# Refining a Minibinder against a RusA Family Crossover Junction Endodeoxyribonuclease

The target is a RusA family crossover junction endodeoxyribonuclease from *Cryobacterium fucosi*.

Target sequence: MREVQSAGQVIPNSPPVEGVTVVLWDHVFTVFVPGEPGPQGSKIGFSKIGTTKVQMVEASKKVKPWRLAIVATCTGLVNAPIDDPVRIRRLYLFDRPKTVTREFPIGNEGDIDKLDRATFDGLVMAGVLRDDRLVVAGSHMKRYVTAGQKPGAWLRIEILPF

Starting minibinder, the first incumbent: MNEEKKEKIEEIIDEMIEELEEAKEEAEDEEKKKRYENMIEVLEDPQFRENGYGNVIIFKTDDDEAFEEDMIEFGKVFFKFIDKIKEVQ

The predicted pose of the binder on its target:
Amino acid sequence: MREVQSAGQVIPNSPPVEGVTVVLWDHVFTVFVPGEPGPQGSKIGFSKIGTTKVQMVEASKKVKPWRLAIVATCTGLVNAPIDDPVRIRRLYLFDRPKTVTREFPIGNEGDIDKLDRATFDGLVMAGVLRDDRLVVAGSHMKRYVTAGQKPGAWLRIEILPF
Amino acid sequence: MNEEKKEKIEEIIDEMIEELEEAKEEAEDEEKKKRYENMIEVLEDPQFRENGYGNVIIFKTDDDEAFEEDMIEFGKVFFKFIDKIKEVQ
Repeated sequence: MREVQSAGQVIPNSPPVEGVTVVLWDHVFTVFVPGEPGPQGSKIGFSKIGTTKVQMVEASKKVKPWRLAIVATCTGLVNAPIDDPVRIRRLYLFDRPKTVTREFPIGNEGDIDKLDRATFDGLVMAGVLRDDRLVVAGSHMKRYVTAGQKPGAWLRIEILPF
Repeated sequence: MNEEKKEKIEEIIDEMIEELEEAKEEAEDEEKKKRYENMIEVLEDPQFRENGYGNVIIFKTDDDEAFEEDMIEFGKVFFKFIDKIKEVQ
């Protein structure tokens, strides 16, 4: 890990979204993205009768709002898109459906690798990462919210030595 | 942000710190106490107070094995107060 500067020495650039301010601790930061995490990667192909044109659409209607939530939260988080390898830790938090008693969200919340795809794509869209291939390490977990929590994702992003 | 809004947000952050101090004193093990100390340190950081009101929180801990547990515990306090901060903004 690179040397940590005192918090008073890290001065973020003006964010593109008013009211969002970024404090960077020498290549690592943690953010909470509120919303319902949505899985990406399943597409449905269809065509209208009488045409040969195939239109591909996202199978989950949750993915676009999720990526937009990431953009809304994370735009301006960094001065320029990170172009170094990163470690990203992800904690996805879901509301528990009232009829569900199981410990982990293994229902229609989505496969965890597809949640990662949506999340990394959202980070690229937000200008945090240059490209999602830069994610070389990390961890992930899906959980239901507990008392005092809101649905969304905790993300910790750490720039690694090149 | 105008001065009146900034002062209200500072009061809310101070209440947040008070709740974390109480949780720290009630914690039964040293790892939990350190977790609350780290959270208080973030909220007391001048960079956070001048620039960081909102969704972005920087934790200084290097212990990544506890990430999920740390965020779950911090969230219990954070979400109670973040709605208050958003109402001021």

Every structure and every effect described here was computed, not measured; the effects are plausible predictions that no experiment has checked.

## Step 1: I72L

Residue 72 lies on helix 4, the binder's last helix. In the starting design, I72 made a backbone hydrogen bond to the target's Q149, while its side chain had no steady contact of its own. The substitution exchanged one nonpolar side chain for another of equal size but different branching.

Predicted classification of the I72L mutant: affinity-enhancing. The design became the incumbent. The backbone hydrogen bond to Q149 remained, and L72 now also rested against the target's L91 and Q149. The gain probably reflects nonpolar contact with L91 that isoleucine's shape did not provide.

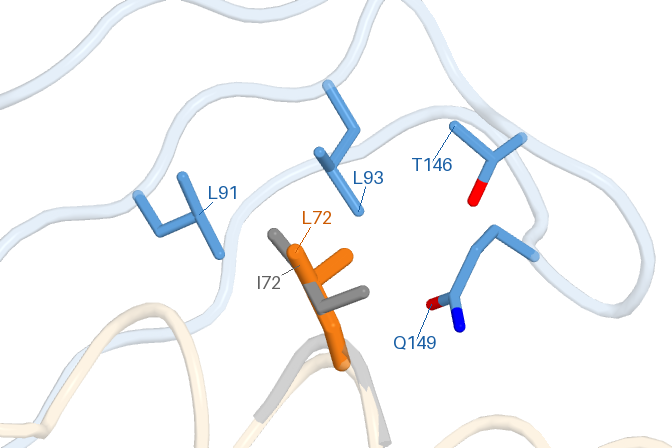
Close-up of I72L with the old side chain in gray, the new one in orange, and the target's L91, L93, T146 and Q149 in blue. These views use one predicted model apiece and draw its polar contacts as dashes; the text goes by what most predictions agree on, which may be fewer bonds.

## Step 2: M71V

Next to L72 on helix 4, M71 lay against the target's W154. Valine is also nonpolar, but shorter, and branched close to the backbone.

Following M71V, the complex with the target was predicted to be about equally stable, so the incumbent was kept. V71 still touched W154. Elsewhere, binder residue E68 reached the target's R143 and D70 formed a salt bridge with R156, while F78 lost its contact with W154. These gains and losses may roughly have cancelled.

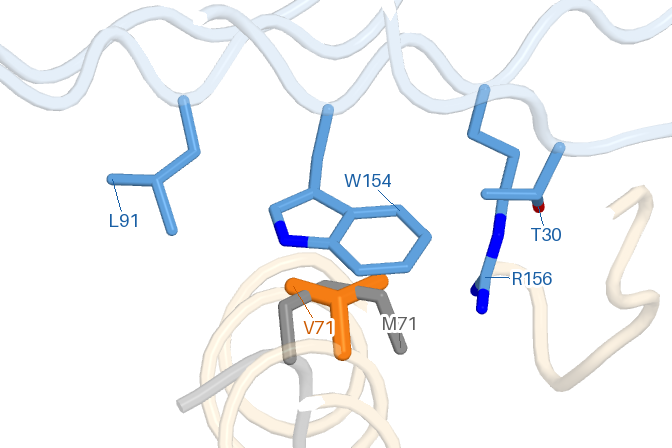
Close-up of M71V, with the target's T30, L91, W154 and R156.

## Step 3: D63P

D63 sits in the loop just before helix 4 and had no steady contact with the target. Proline removes its negative charge and stiffens the backbone.

The D63P variant's affinity for the target was estimated to be lower than that of the incumbent, which stayed in place. P63 did gain contacts, a backbone hydrogen bond to the target's R89 and packing against E158. Those additions evidently did not compensate; proline's rigidity may have suited this loop poorly.

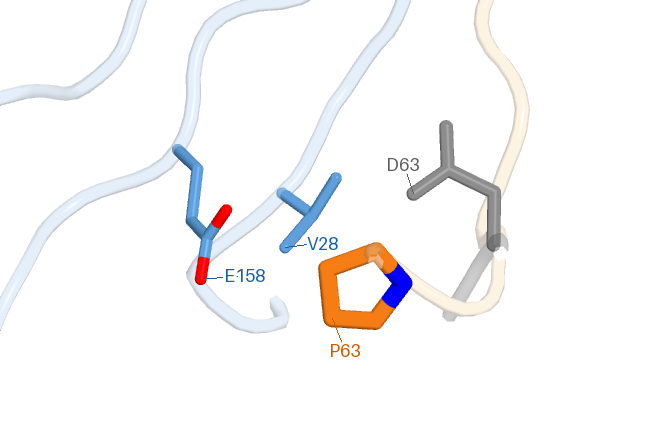
Close-up of D63P, with the old binder laid onto the new pose and the target's V28 and E158 drawn.

## Step 4: F67R

F67, near the start of helix 4, was in contact with four target residues: R89, R90, W154 and R156. The substitution replaced its aromatic ring with a long, positively charged side chain.

Predicted classification of the F67R mutant: strongly affinity-reducing. The incumbent was retained. The model no longer settled on a reliable placement for the binder, so no new contacts can be described. The likely reason is charge: another arginine was placed among three that the target already presents.

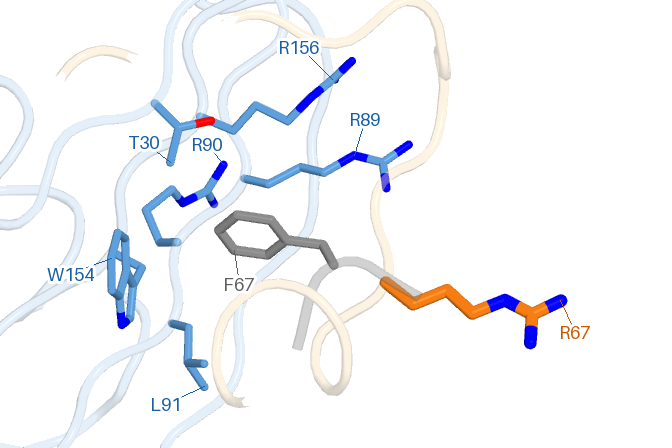
Close-up of F67R, with the target's T30, R89, R90, L91, W154 and R156.

## Step 5: N55S + F59Y + D64G

Three substitutions were made together. In the loop before helix 4, N55 lay at the edge of V31, F32, P34 and T73 of the target, and F59 rested on T30. On helix 4, D64 came only lightly against R89 in this comparison, although the starting model had shown a salt bridge there.

Following N55S + F59Y + D64G, the complex was predicted to be less stable, and the incumbent stood. S55 made only slight contact with G19, V20 and F32, Y59 moved from T30 to R156, and G64 merely grazed R89 and R156. Glycine cannot supply the negative charge that aspartate offers an arginine, but the combination does not show which substitution did the harm.

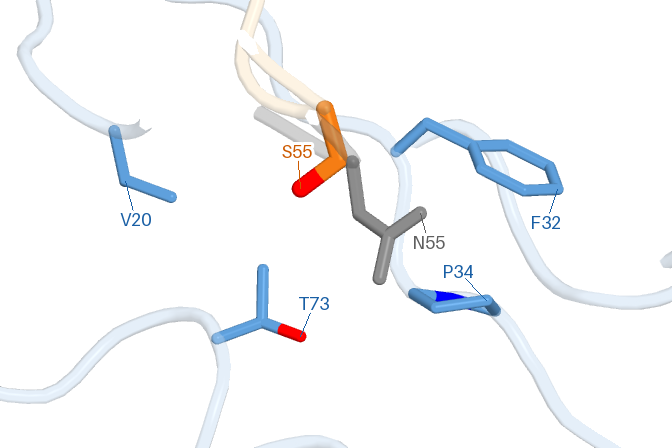
Close-up of N55S from the triple variant, with the target's V20, F32, P34 and T73.

## Step 6: F74Q

F74, midway along helix 4, stacked its side chain against the target's W154. Glutamine is polar and has no aromatic ring.

The F74Q variant's affinity was estimated to be lower than that of the incumbent, which was kept. Q74 had no steady contact with the target, and the whole pose shifted. Binder residue K76 gained contact with G148. The simplest inference is that a polar side chain was a poor partner for the largely nonpolar surface of W154.

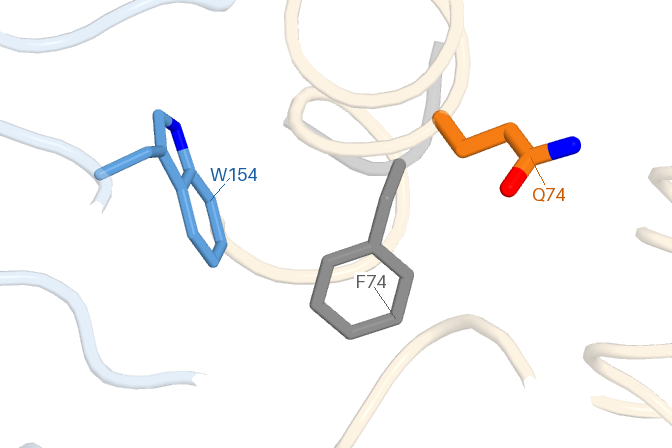
Close-up of F74Q, with the target's W154.

## Step 7: D63W + F67D + E68Y

This triple variant changed the loop residue D63, which had no steady target contact, and two neighbors on helix 4. F67 touched R89, R90, W154 and R156, while E68 lay against L91 and M141.

Predicted classification of the D63W + F67D + E68Y mutant: strongly affinity-reducing. The incumbent remained. Again the model gave no dependable placement, so the new side chains cannot be assigned contacts. Losing the aromatic ring at 67 may have contributed, even though aspartate's charge is opposite to that of the nearby arginines, but the three effects cannot be separated.

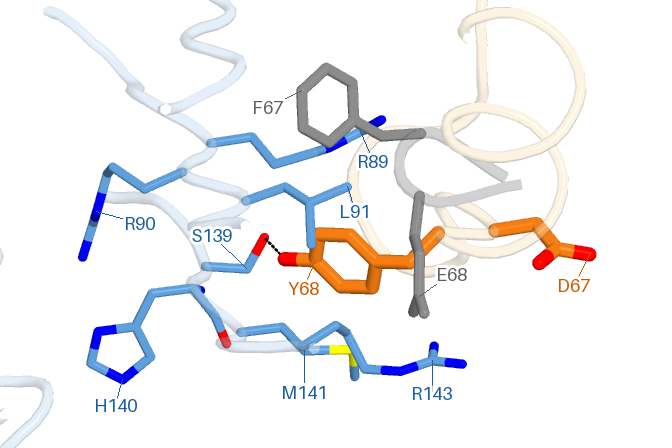
Close-up of F67D and E68Y from the triple variant, with the target's R89, R90, L91, S139, H140, M141 and R143.

## Step 8: M71L

The incumbent still carried M71, in contact with W154. Leucine keeps the nonpolar character but is more compact than methionine.

Following M71L, the complex was predicted to be less stable, and the incumbent was kept. L71 held W154 and added T30, yet F67 lost its contact with R90 and L72 lost L91. The difference in side-chain shape may have disturbed these neighbors, offsetting the local gain.

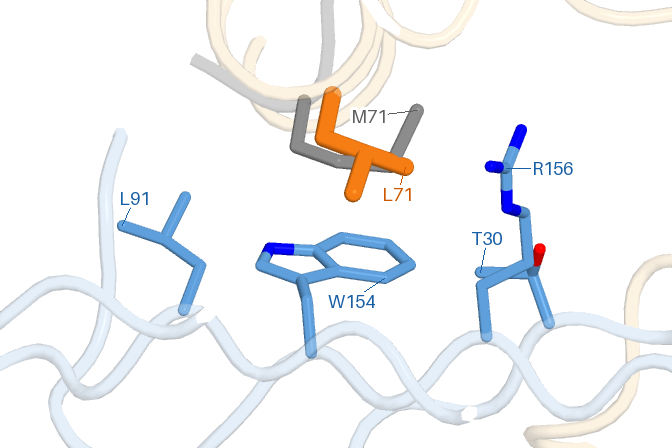
Close-up of M71L, with the target's T30, L91, W154 and R156.

## Step 9: I58V + T61S + F81V

Two of these substitutions fell in the loop before helix 4: I58 packed against the target's F29, and T61 lay lightly beside V28. The third, F81, was on helix 4 with no steady target contact.

The I58V + T61S + F81V variant's affinity was estimated to be higher than that of the incumbent, and it took over that role. V58 now touched G8, S61 made a backbone hydrogen bond to R156, and V81 still touched nothing steadily. Nearby, V56 gained F29 and I57 gained T30. Better loop contact may explain the result, but no single substitution can be credited.

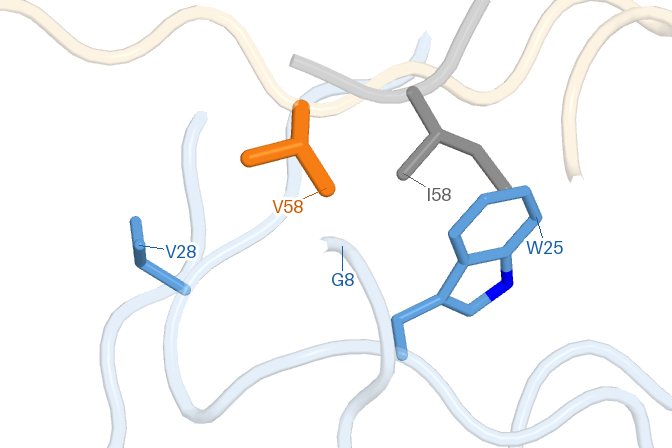
Close-up of I58V from the triple variant, with the old binder laid onto the new pose and the target's G8, W25 and V28 drawn.

## Step 10: D45E

D45 lies in an earlier loop and made only slight contact with the target's G8. Glutamate keeps the negative charge and lengthens the side chain.

Predicted classification of the D45E mutant: strongly affinity-reducing. The incumbent was unchanged. E45 had no steady contact, and the pose shifted so that M71 gained T30 while I57 lost it. Charge cannot be the cause, since it was conserved; the extra length may matter, but these contacts do not account for so large a drop.

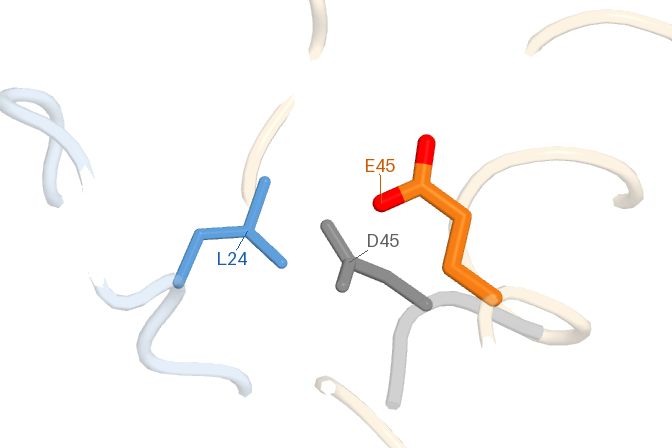
Close-up of D45E, with the old binder laid onto the new pose and the target's L24 drawn.

## Step 11: D62K

D62 belongs to an acidic stretch, D62 to E65, that leads into helix 4. It had no steady target contact. Lysine reverses its charge.

Following D62K, the complex was predicted to be more stable, and the variant became the incumbent. K62 itself still touched nothing steadily, but D64 gained contact with the target's S139. One possible reason is that a positive charge eased repulsion among the binder's crowded acids; the contacts alone do not settle it.

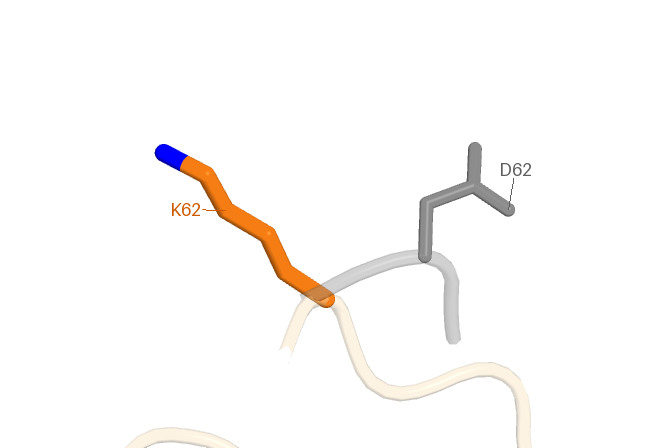
Close-up of D62K, where no target residue lies close enough to be drawn.

## Step 12: M71V in the new background

The substitution from step 2 was made again, now on an incumbent that also carried V58, S61, K62 and V81. M71 still lay against W154.

The M71V variant's affinity was estimated to be lower than that of the incumbent, which stayed. V71 kept W154, and F67 gained R90, but the pose shifted: V56 lost F29, and I57 lost both its packing and its backbone hydrogen bonding with T30. Valine's smaller size may have left this better-fitted interface less well supported.

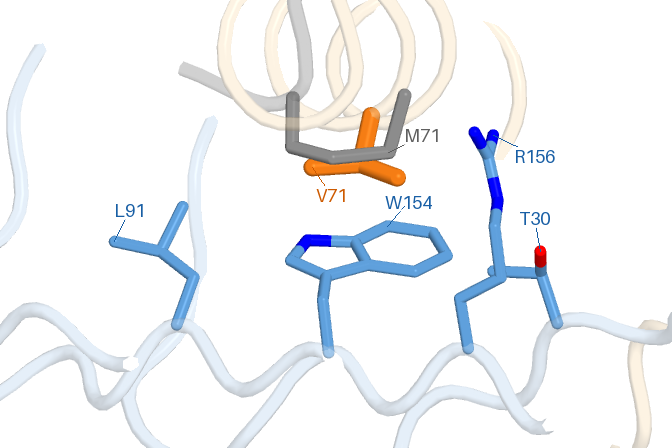
Close-up of M71V in the new background, with the target's T30, L91, W154 and R156.

## Step 13: M71K

At the same position, with methionine again touching W154, lysine offered similar length but a positive charge.

Predicted classification of the M71K mutant: strongly affinity-reducing. The incumbent was retained. The model found no trustworthy placement for the binder. Length was roughly preserved, so the charge is the likelier problem, in a site that faces W154 and lies near the target's R156.

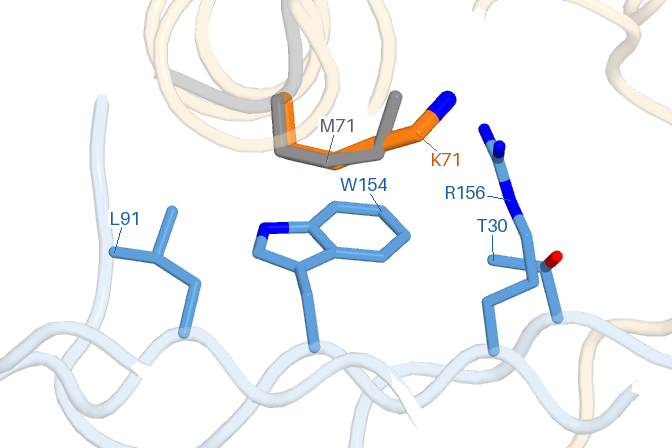
Close-up of M71K, with the target's T30, L91, W154 and R156.

## Step 14: D64L

At the start of helix 4, D64 formed a salt bridge with the target's R89 and also touched S139. Leucine is similar in size but carries no charge.

Following D64L, the complex was predicted to be much less stable, and the incumbent stood. L64 still lay against R89 and made a backbone hydrogen bond to it, and E68 gained a hydrogen bond to S139. However, the salt bridge was gone, and I57 lost T30. Loss of the negative charge opposite R89 is the probable reason.

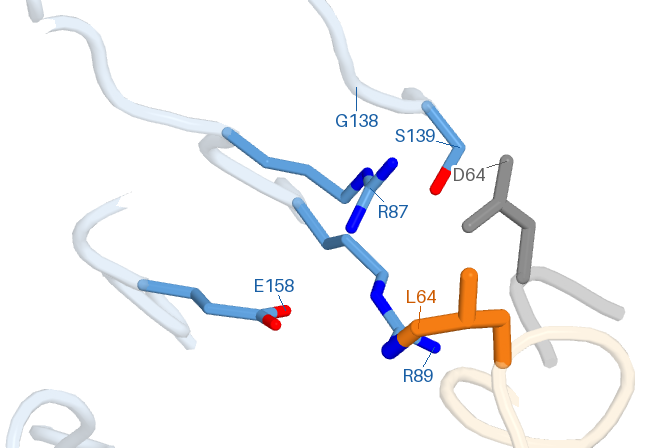
Close-up of D64L, with the target's R87, R89, G138, S139 and E158.

## Step 15: N2T + M71V + F79N

N2, near the binder's start, had no steady target contact. M71 touched W154. F79, on helix 4, covered F32, Q149, K150 and W154.

The N2T + M71V + F79N variant's affinity was estimated to be far below that of the incumbent, which was kept. T2 remained without contact, and V71 kept W154. N79 touched K150 and its side chain hydrogen-bonded to the backbone of G148, but contact with F32 and W154 was lost. The pose shifted, and the loop again lost its contacts with F29 and T30. M71V alone had cost less on this background, so losing the ring at 79 is a likely contributor, though not an isolated one.

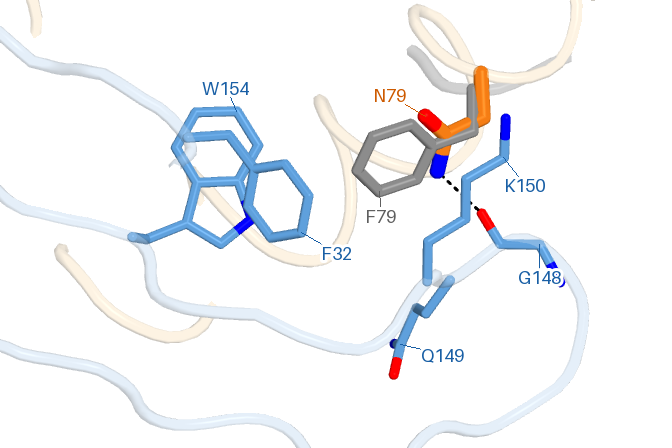
Close-up of F79N from the triple variant, with the target's F32, G148, Q149, K150 and W154.

## Step 16: E50I

E50, on helix 3, only skimmed the target's T21. Isoleucine is nonpolar and uncharged.

Predicted classification of the E50I mutant: strongly affinity-reducing. The incumbent remained. I50 had no steady contact, and the pose shifted. N55 gained T73 and F67 gained R90, but I57 lost T30, D64 lost S139, and D64 came close to the like-charged E158. That repulsion may have contributed, but why a change at the margin moved the pose is not explained.

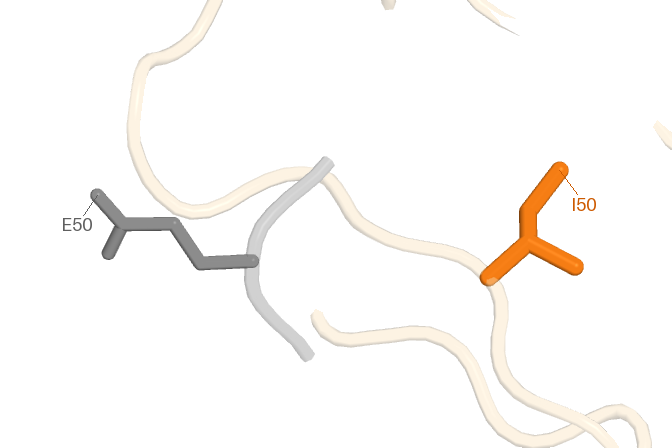
Close-up of E50I, with the old binder laid onto the new pose and no target residue close enough to be drawn.

## Step 17: F74I

In the current incumbent, F74 touched W154 only lightly. Isoleucine stays nonpolar but lacks the ring.

Following F74I, the complex was predicted to be much less stable, and the incumbent was kept. I74 actually packed more firmly against W154, yet the pose shifted: V56 lost F29 and L77, and I57 lost its backbone hydrogen bonding with T30. Nonpolar character alone was apparently not enough here; the size and flatness of the aromatic ring may matter.

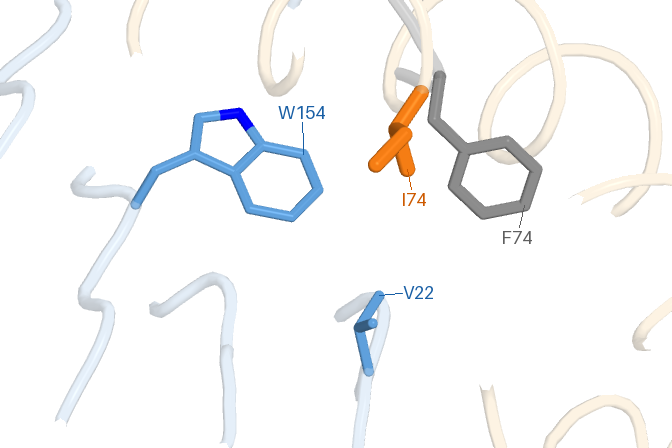
Close-up of F74I, with the old binder laid onto the new pose and the target's V22 and W154 drawn.

## Step 18: L72Y

L72, introduced in step 1, packed against L91 and kept its backbone hydrogen bond to Q149. Tyrosine is larger and carries a hydroxyl group.

The L72Y variant's affinity was estimated to be far lower than that of the incumbent, which stayed in place. Y72 touched L91, L93, R143, T146 and Q149, its side chain hydrogen-bonded to the backbone of Y144, and the bond to Q149 survived. Even so, the pose shifted and D64 lost S139. The added bulk probably forced this rearrangement, showing that more local contacts need not mean a better predicted complex.

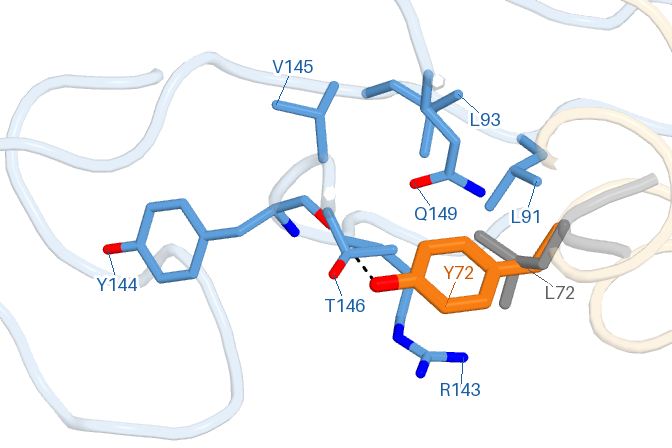
Close-up of L72Y, with the target's L91, L93, R143, Y144, V145, T146 and Q149.

## The final design

The overall best was the incumbent set in step 11, which combined I72L, I58V + T61S + F81V, and D62K. It was predicted to bind far better than the starting design.

Final minibinder: MNEEKKEKIEEIIDEMIEELEEAKEEAEDEEKKKRYENMIEVLEDPQFRENGYGNVIVFKSKDDEAFEEDMLEFGKVFFKVIDKIKEVQ

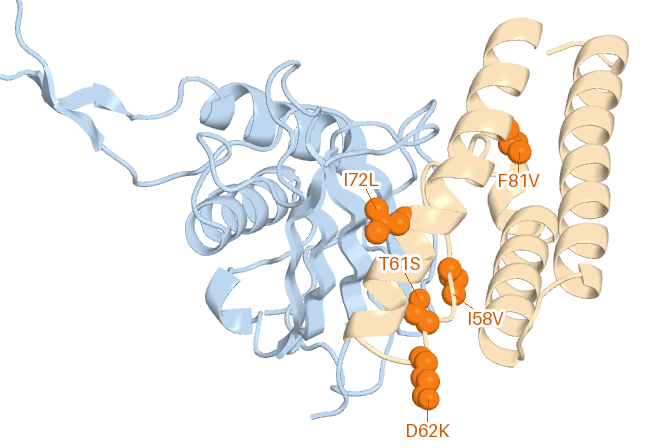
The whole final complex, with the target in pale blue, the binder in pale orange, and the side chains that differ from the start as orange spheres.

## What this target wants from a binder

The predictions favor a helix that covers W154 with nonpolar side chains. At 71, methionine served best: valine was neutral at first and worse later, leucine was worse, and lysine was far worse. At 74, phenylalanine outperformed both glutamine and isoleucine. F67 and F79 also appear to need their rings, although only F67R tested either position alone. F78 contributes in the final model but was never varied.

Beside this patch, position 72 favors leucine, which is compact enough to meet L91; isoleucine and the bulkier tyrosine both ranked lower. Position 64 favors aspartate, whose negative charge pairs with R89. D83 appears to play a similar role with K150, though it was not tested.

The loop at 56 and 57 should keep its nonpolar contacts with W25, F29 and L77 and its backbone pairing with T30. Several poorer variants lost part of this network. Valine at 58 and serine at 61 were favored only as part of a set.

The predictions advise against positive charge at 67 or 71, loss of the acid at 64, and proline at 63. They also urge caution at the margins: D45E and E50I were costly despite slight contacts, while D62K helped without touching the target at all.